User: The target is an RNA-binding protein from Actinomycetes: MALTKKQTKQLRAMANQLKPLVYVGKNDLTDSAIRQADETIEKRELIKGQVQDGSGMDAREAAERLADALGADVVQVIGNRFVLFRVSKRDDVEHIRLVRE

The starting binder is a nanobody, numbered sequentially: EVQLVESGGGLVQPGGSLRLSCAASGFLFSDYNMGWFRQAPGQEREFVALIRWFHDRTDYEDSAKGRFTISRDNAKNTVYLQMNSLKPEDTGVYFCAAGGKRKGSPGSMEYWGQGTQVTVSS

Here is the predicted structure of the unmutated complex.
């Protein structure tokens, strides 16, 4: 389900304090990177990633490819960093309460 | 050569059930995201359900939640769609689709079957 403009603004504000937990290196997205990103976003719902130096892939492309692989939303792309969001199916995580329309 | 062959469609009354199967060949099945889509006459093909190569993640179109279940059997190279509580608006041709590991969204499926007709009519 697509995020509203208000929900995107909320998530961007929350993301300002996040540190990158997902890194995209010189090579394309590896199976291991996708699995690790999936585990991370399932626990945290909102994650920040970073494209490392020497990569031929910009942050927008990396964000879009990873989001496609994960079934996640791209919340923000700034510089070499990006933010993804996906609602977790786990009951034992703290779910982000998206603002209403 | 990649092949996706759907079966299990048919005519069913409202409230009834059908189980669709899609036999896949020509790729390493366990590495692929699998999905079901449907198309009514004169309409665009729409997403129904997706099951990813990492097996604990499925997604459904809102109208399918609680009624349909996608599952896969990697030993048989087969993906299933169990459809319960069928409604006339579920009528259409149901297509099996596959996407590689980086193609995990409905809009990025790479391979398509020929489809199987599902008709829900009183």
């Amino acid at each position: 389900m697509a995020l509203t403009k208000k929900q995107t603004k909320q998530l961007r504000a929350m993301a300002n304090q996040l540190k990158p937990l997902v890194y995209v290196g010189k090579n394309d997205l590896t199976d291991s990177a996708i699995r690790q990103a999936d585990e991370t976003i399932e626990k945290r719902e909102l994650i920040k990633g970073q494209v490392q130096d020497g990569s031929g892939m910009d942050a927008r492309e990396a964000a879009e490819r990873l989001a496609d692989a994960l079934g996640a939303d791209v919340v923000q792309v700034i510089g070499n960093r990006f933010v993804l969001f996906r609602v977790s199916k786990r009951d034992d995580v703290e779910h982000i309460r998206l603002v209403r329309e | 050569e990649v092949q996706l062959v759907e079966s299990g469609g048919g005519l069913v009354q409202p409230g009834g059930s059908l189980r669709l199967s899609c036999a896949a060949s020509g790729f390493l099945f366990s590495d692929y995201n699998m999905g079901w889509f449907r198309q009514a006459p004169g309409q665009e093909r729409e997403f129904v359900a997706l099951i990813r190569w990492f097996h604990d993640r499925t997604d459904y179109e809102d109208s399918a939640k609680g009624r349909f279940t996608i599952s896969r059997d990697n030993a048989k190279n087969t993906v299933y769609l169990q459809m319960n509580s069928l409604k006339p608006e579920d009528t259409g041709v149901y297509f099996c689709a596959a996407g590689g590991k980086r193609k995990g969204s409905p809009g990025s499926m790479e391979y398509w079957g020929q489809g199987t007709q599902v008709t829900v009519s009183s």

All structures and binding changes here are computed predictions, not measurements.

Binder Gly104, in CDR3, forms a backbone-to-backbone hydrogen bond with target Asp68. What would you expect from Gly104Ile?

Model: Expect much weaker binding. The nanobody has no reliable placement on the target, perhaps because a branched side chain disturbs this close backbone approach. Gly104 stays.

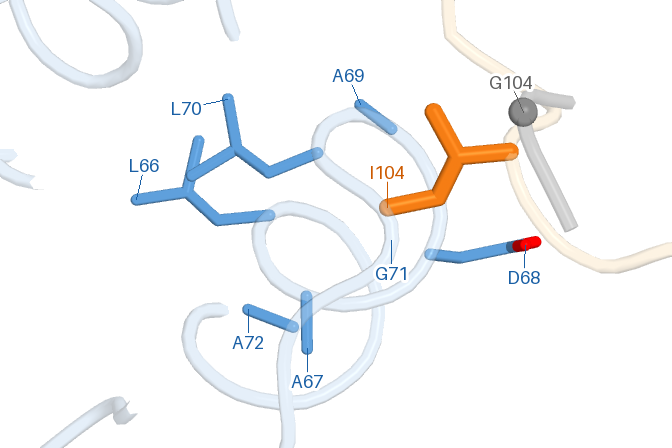
Gly104Ile overlaid on the parent pose near target Asp68 and Ala69, with the old residue gray, the new one orange and target residues blue. In every panel, a dashed line is a polar contact in that particular model; a bond that most other predictions lack is treated as absent in the text.

User: Binder Lys101 lies against target Asp31 and forms a salt bridge with it. What happens to binding in the Lys101Asn variant?

Model: It likely drops sharply, and no convincing complex emerges. Shorter, neutral asparagine presumably cannot replace the charge pair, so Lys101 stays.

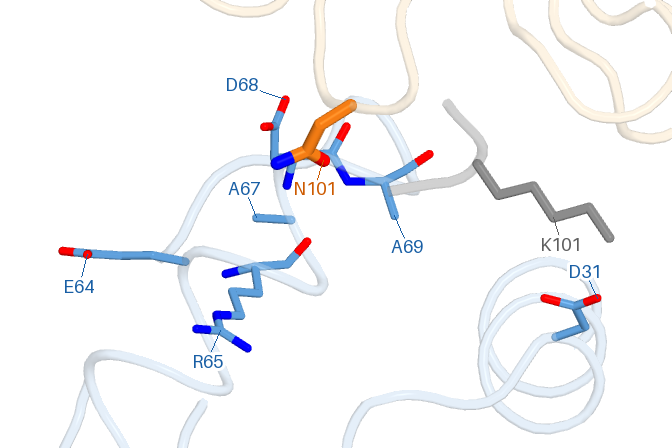
Lys101Asn overlaid on the parent pose near target Asp31, Arg65 and Asp68.

User: Binder His55, in CDR2, has no consistent target contact. Does His55Glu bind less well than the parent sequence?

Model: No, it is predicted to bind better. Glu55 has no consistent contact either, so the cause is unclear. Elsewhere, binder Arg52 gains a hydrogen bond to the target's Leu70 backbone, and binder Arg57 rests against target Glu42 instead of Arg86. His55Glu joins the parent sequence.

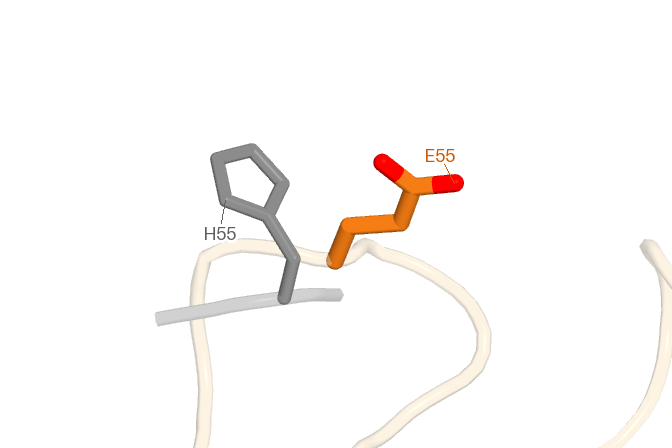
His55Glu, with no target residue near enough to draw.

User: Binder Arg102 forms a salt bridge with target Asp28 and a hydrogen bond to the target's Leu29 backbone. How does Arg102Asn change affinity?

Model: It probably leaves it about unchanged. Asn102 only grazes target Leu29, Ile34, Arg65, Asp68 and Ala69, and the binder shifts, losing some polar contacts elsewhere. This suggests that arginine's interactions are dispensable, though the parent sequence keeps it.

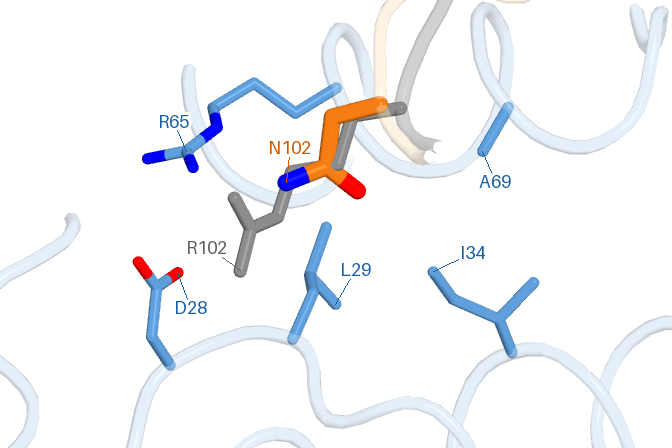
Arg102Asn near target Asp28, Leu29 and Ile34.

User: Binder Ser108 hydrogen-bonds to target Asp68. What would you expect from Ser108Arg?

Model: Expect weaker binding. Arg108 finds no lasting partner, and the binder shifts, moving its Trp53 from target Asp31 and Arg35 to Ala69. Despite its complementary charge, arginine may be too long here. Ser108 stays.

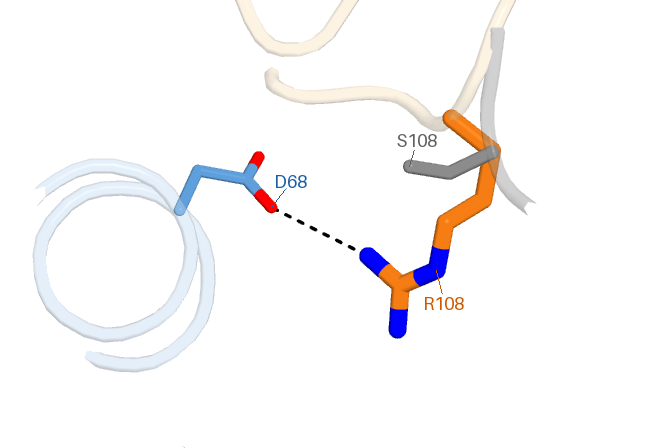
Ser108Arg near target Asp68, with the old binder overlaid on the new pose.

User: Binder Asp59 forms a salt bridge with target Lys89, while binder Arg102 and Ser108 engage target Asp28, Leu29 and Asp68. What happens with Asp59Gln + Arg102Ile + Ser108Asn?

Model: Binding likely falls steeply, with no dependable binding geometry. Removing several polar interactions together may be the cause, but no single substitution can be blamed. None is kept.

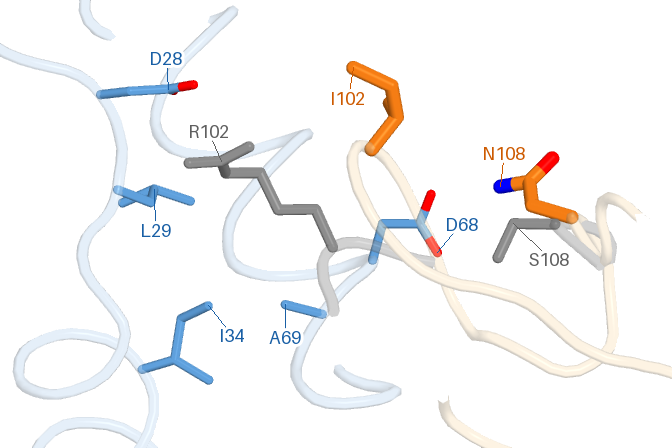
Arg102Ile and Ser108Asn overlaid on the parent pose near target Asp28, Leu29 and Asp68.

User: Returning to binder Gly104 and its backbone bond to target Asp68, does Gly104Lys bind less well than the parent sequence?

Model: Yes, far less well in the prediction, which cannot place the binder reliably. Even beside an acidic residue, a positive charge apparently cannot make up for glycine's compactness or flexibility. Gly104 stays.

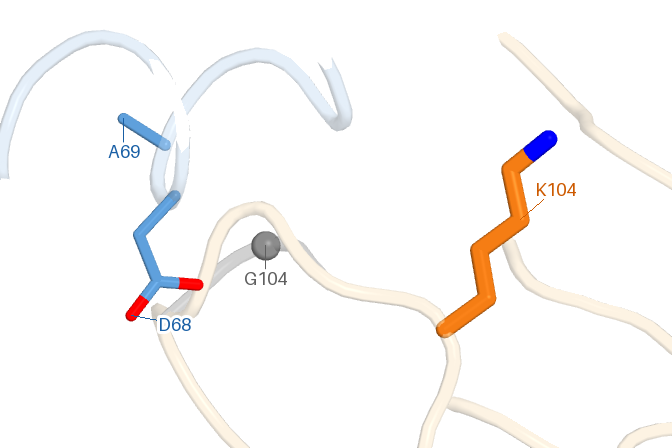
Gly104Lys overlaid on the parent pose near target Asp68 and Ala69.

User: Binder Arg102 still engages target Asp28 and Leu29. How does Arg102Phe change affinity?

Model: It probably raises it. The ring nestles against target Leu29, Ile34 and Arg65, suggesting that this patch rewards nonpolar packing more than a salt bridge. Binder Trp53 and Phe54 also gain contact with target Ile34 and Leu70, respectively, and binder Arg52 moves its hydrogen bond to the target's Ala69 backbone. Arg102Phe joins the parent sequence.

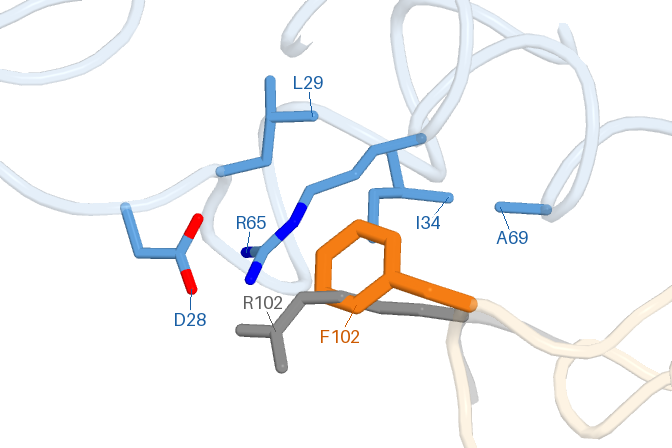
Arg102Phe near target Leu29, Ile34 and Arg65.

User: Binder Phe54 covers target Ile34, Arg35, Asp38, Ala69 and Leu70, while binder Gly104 and Ser105 hydrogen-bond to target Asp68. What would you expect from Phe54Met + Gly104Leu + Ser105Arg?

Model: Expect much weaker binding. Met54 keeps only target Arg35 and Asp38, Leu104 merely brushes target Asp68, and Arg105 has no regular partner. Earlier variants make the glycine substitution a suspect, but the effects cannot be separated here. None is kept.

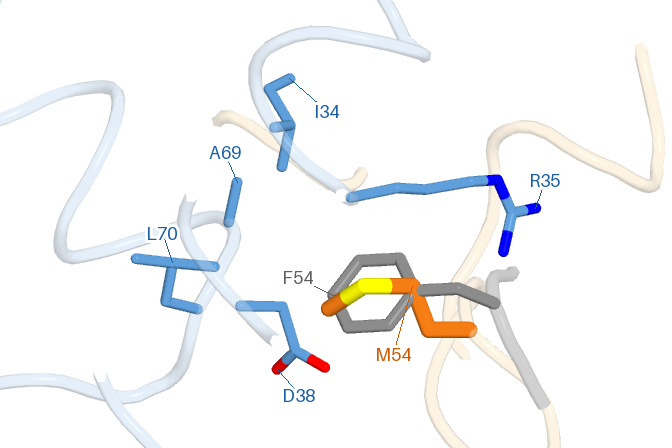
Phe54Met near target Ile34, Arg35 and Asp38.

User: Binder Lys103 makes only glancing contact with target Asp68. What happens to binding in the Lys103Glu variant?

Model: It likely goes far down, and no trustworthy pose remains. Placing a negative charge beside target Asp68 may cause repulsion. Lys103 stays.

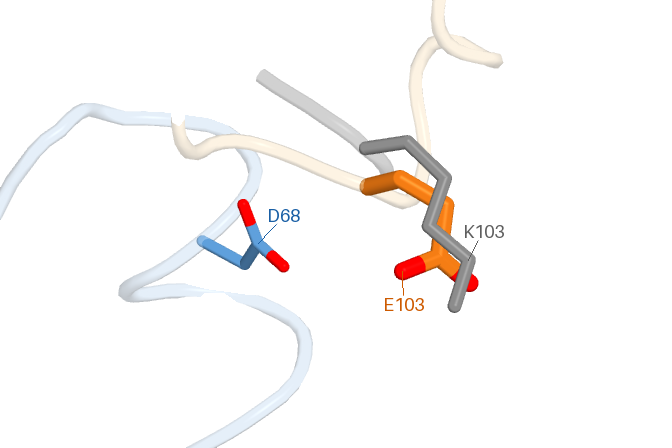
Lys103Glu overlaid on the parent pose near target Asp68.

User: At that same lightly touching position, does Lys103Leu bind less well than the parent sequence?

Model: Yes, predicted binding is far weaker. Leu103 makes no persistent contact, and binder Gly104 and Ser105 lose hydrogen bonds to target Asp68. Since both neutral and acidic replacements fare badly, lysine may help hold the loop against this acidic site, and it is retained.

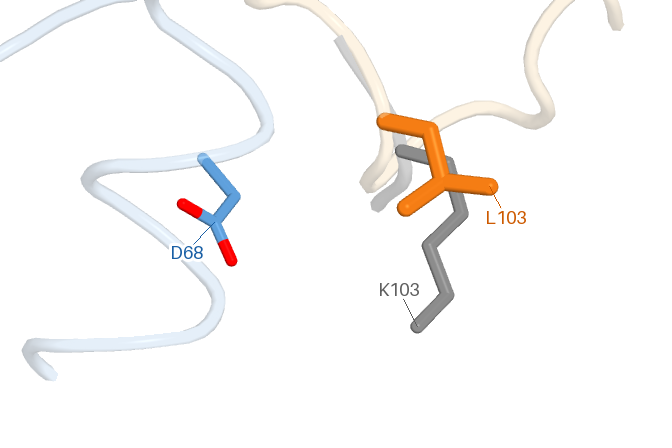
Lys103Leu near target Asp68.

User: Binder Phe54 spans target Ile34, Arg35, Asp38, Ala69 and Leu70. How does Phe54Met alone change affinity?

Model: It probably lowers it greatly. Met54 keeps the first three contacts but loses target Ala69 and Leu70, and binder Arg52, Gly104 and Ser105 lose hydrogen bonds to that same helix. The rigid ring seems to bridge two helical stretches in a way flexible methionine cannot. Phe54 stays.

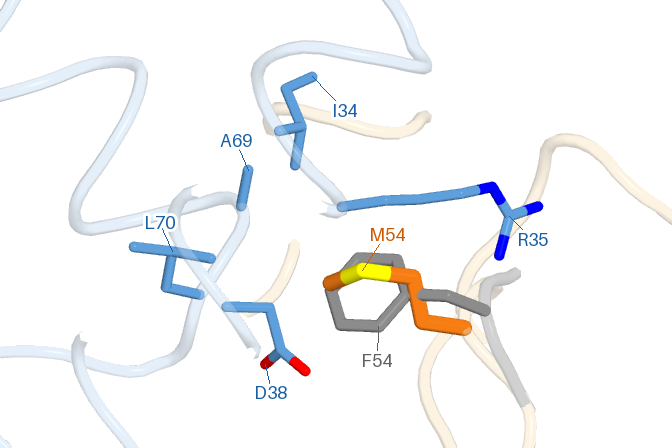
Phe54Met near target Ile34, Ala69 and Leu70.

User: Binder Phe54 has those same contacts, binder Asp59 now only skims target Lys89, and binder Ser105 hydrogen-bonds to target Asp68. What would you expect from Phe54Trp + Asp59Glu + Ser105Asn?

Model: Expect much weaker binding. Trp54 adds a hydrogen bond to target Asp38 but loses target Ala69, and Glu59 remains marginal. Asn105 keeps only part of serine's bonding to target Asp68, and binder Gly104 and Ser108 lose bonds there too. That thinner network may explain the drop, though the responsible substitution is unknown. None is kept.

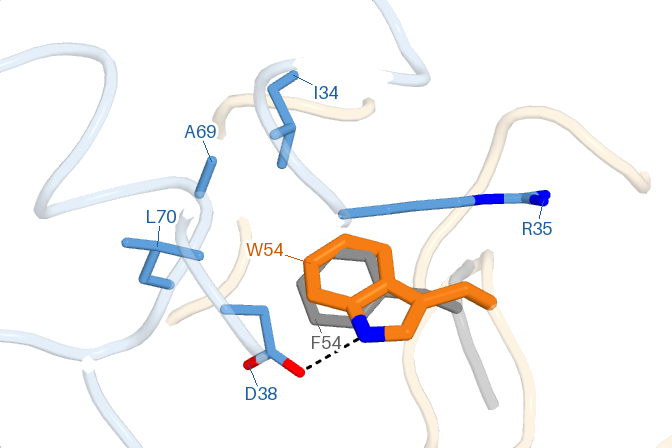
Phe54Trp near target Asp38, Ala69 and Leu70.

User: Binder Gly104 holds target Asp68 through its backbone. What happens to binding in the Gly104Glu variant?

Model: It likely plunges, leaving no well-defined complex. Repulsion may contribute, but nonpolar, basic and acidic replacements all fare badly, pointing to a need for glycine's size or backbone freedom. Gly104 stays.

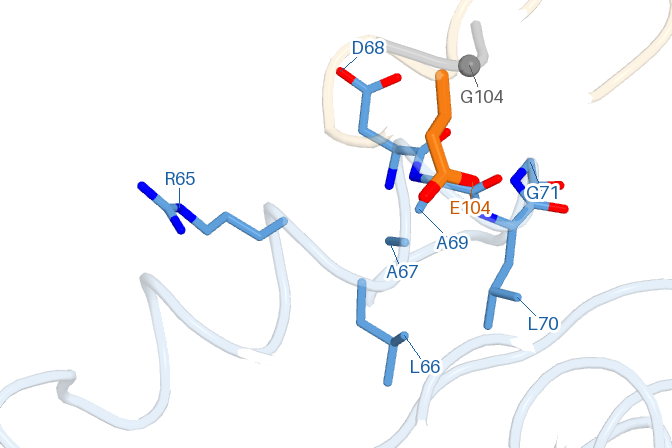
Gly104Glu overlaid on the parent pose near target Ala67, Asp68 and Ala69.

User: Binder Leu28, in CDR1, has no regular target contact. Binder Phe102 lies against target Leu29, Ile34 and Arg65, and binder Ser105 hydrogen-bonds to target Asp68. Does Leu28Thr + Phe102Tyr + Ser105Lys bind less well than the parent sequence?

Model: No, it is predicted to bind better. Tyr102 preserves the ring's packing and adds a hydrogen bond to the target's Leu29 backbone. Lys105 keeps a backbone bond to target Asp68, lies along target Asp68 and Gly71, and hydrogen-bonds to the target's Ala72 backbone. Thr28 remains unengaged. The added contacts plausibly help, but no substitution is isolated. All three join the parent sequence.

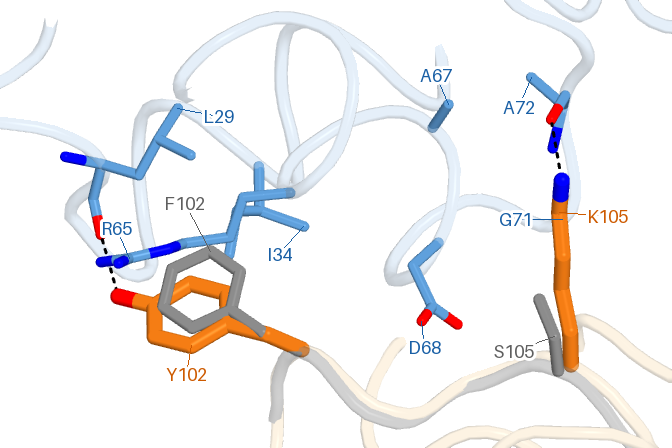
Phe102Tyr and Ser105Lys near target Leu29, Asp68, Gly71 and Ala72.

User: Binder Tyr102 now combines that packing with its bond to target Leu29. How does Tyr102Asn change affinity?

Model: It probably lowers it greatly. Asn102 only brushes target Ile34, Arg65, Asp68 and Ala69. Asparagine roughly matches arginine in the earlier comparison, but here it replaces a well-seated ring, which presumably contributes much more. Tyr102 stays.

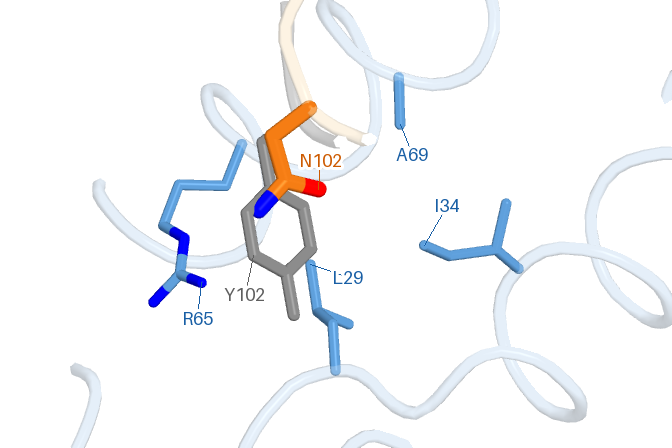
Tyr102Asn near target Leu29, Ile34 and Arg65.

User: Which design ranks best overall?

Model: The one carrying Leu28Thr + His55Glu + Arg102Tyr + Ser105Lys, with a confidently modelled interface and far better predicted binding than the start: EVQLVESGGGLVQPGGSLRLSCAASGFTFSDYNMGWFRQAPGQEREFVALIRWFEDRTDYEDSAKGRFTISRDNAKNTVYLQMNSLKPEDTGVYFCAAGGKYKGKPGSMEYWGQGTQVTVSS

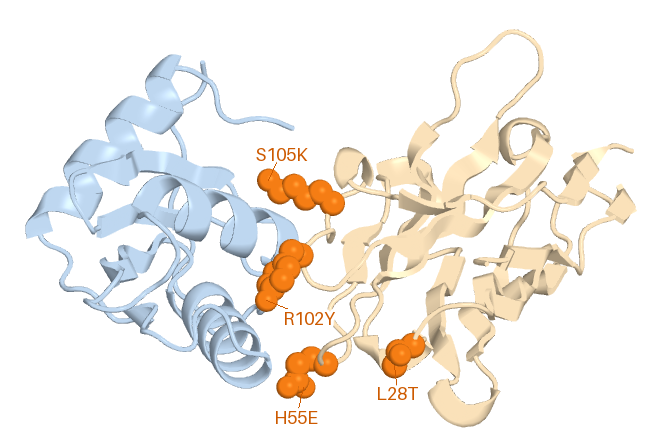
The final complex, with the target pale blue, the binder pale orange and side chains that differ from the start as orange spheres.

User: What does this target want from a binder?

Model: The predictions favor aromatic rings around target Ile34: binder Trp53 beside it, Phe54 reaching across to target Ala69 and Leu70, and tyrosine or phenylalanine at binder position 102 against target Leu29.

They also favor positive charge facing the target's acidic residues, with binder Lys101 at target Asp31 and binder Lys103 near target Asp68. Binder Arg57 pairs with target Asp38 and Glu42, though, like Trp53, it is never varied. In the final model, binder Glu55 and Asp59 complement target Arg35 and Lys89.

Around target Asp68, the preference is for a close hydrogen-bond network from binder Gly104, Ser108 and lysine or serine at 105. The predictions argue against a side chain at binder position 104, arginine at 108, methionine at 54, asparagine in place of the ring at 102, and loss of the lysine at 101 or 103.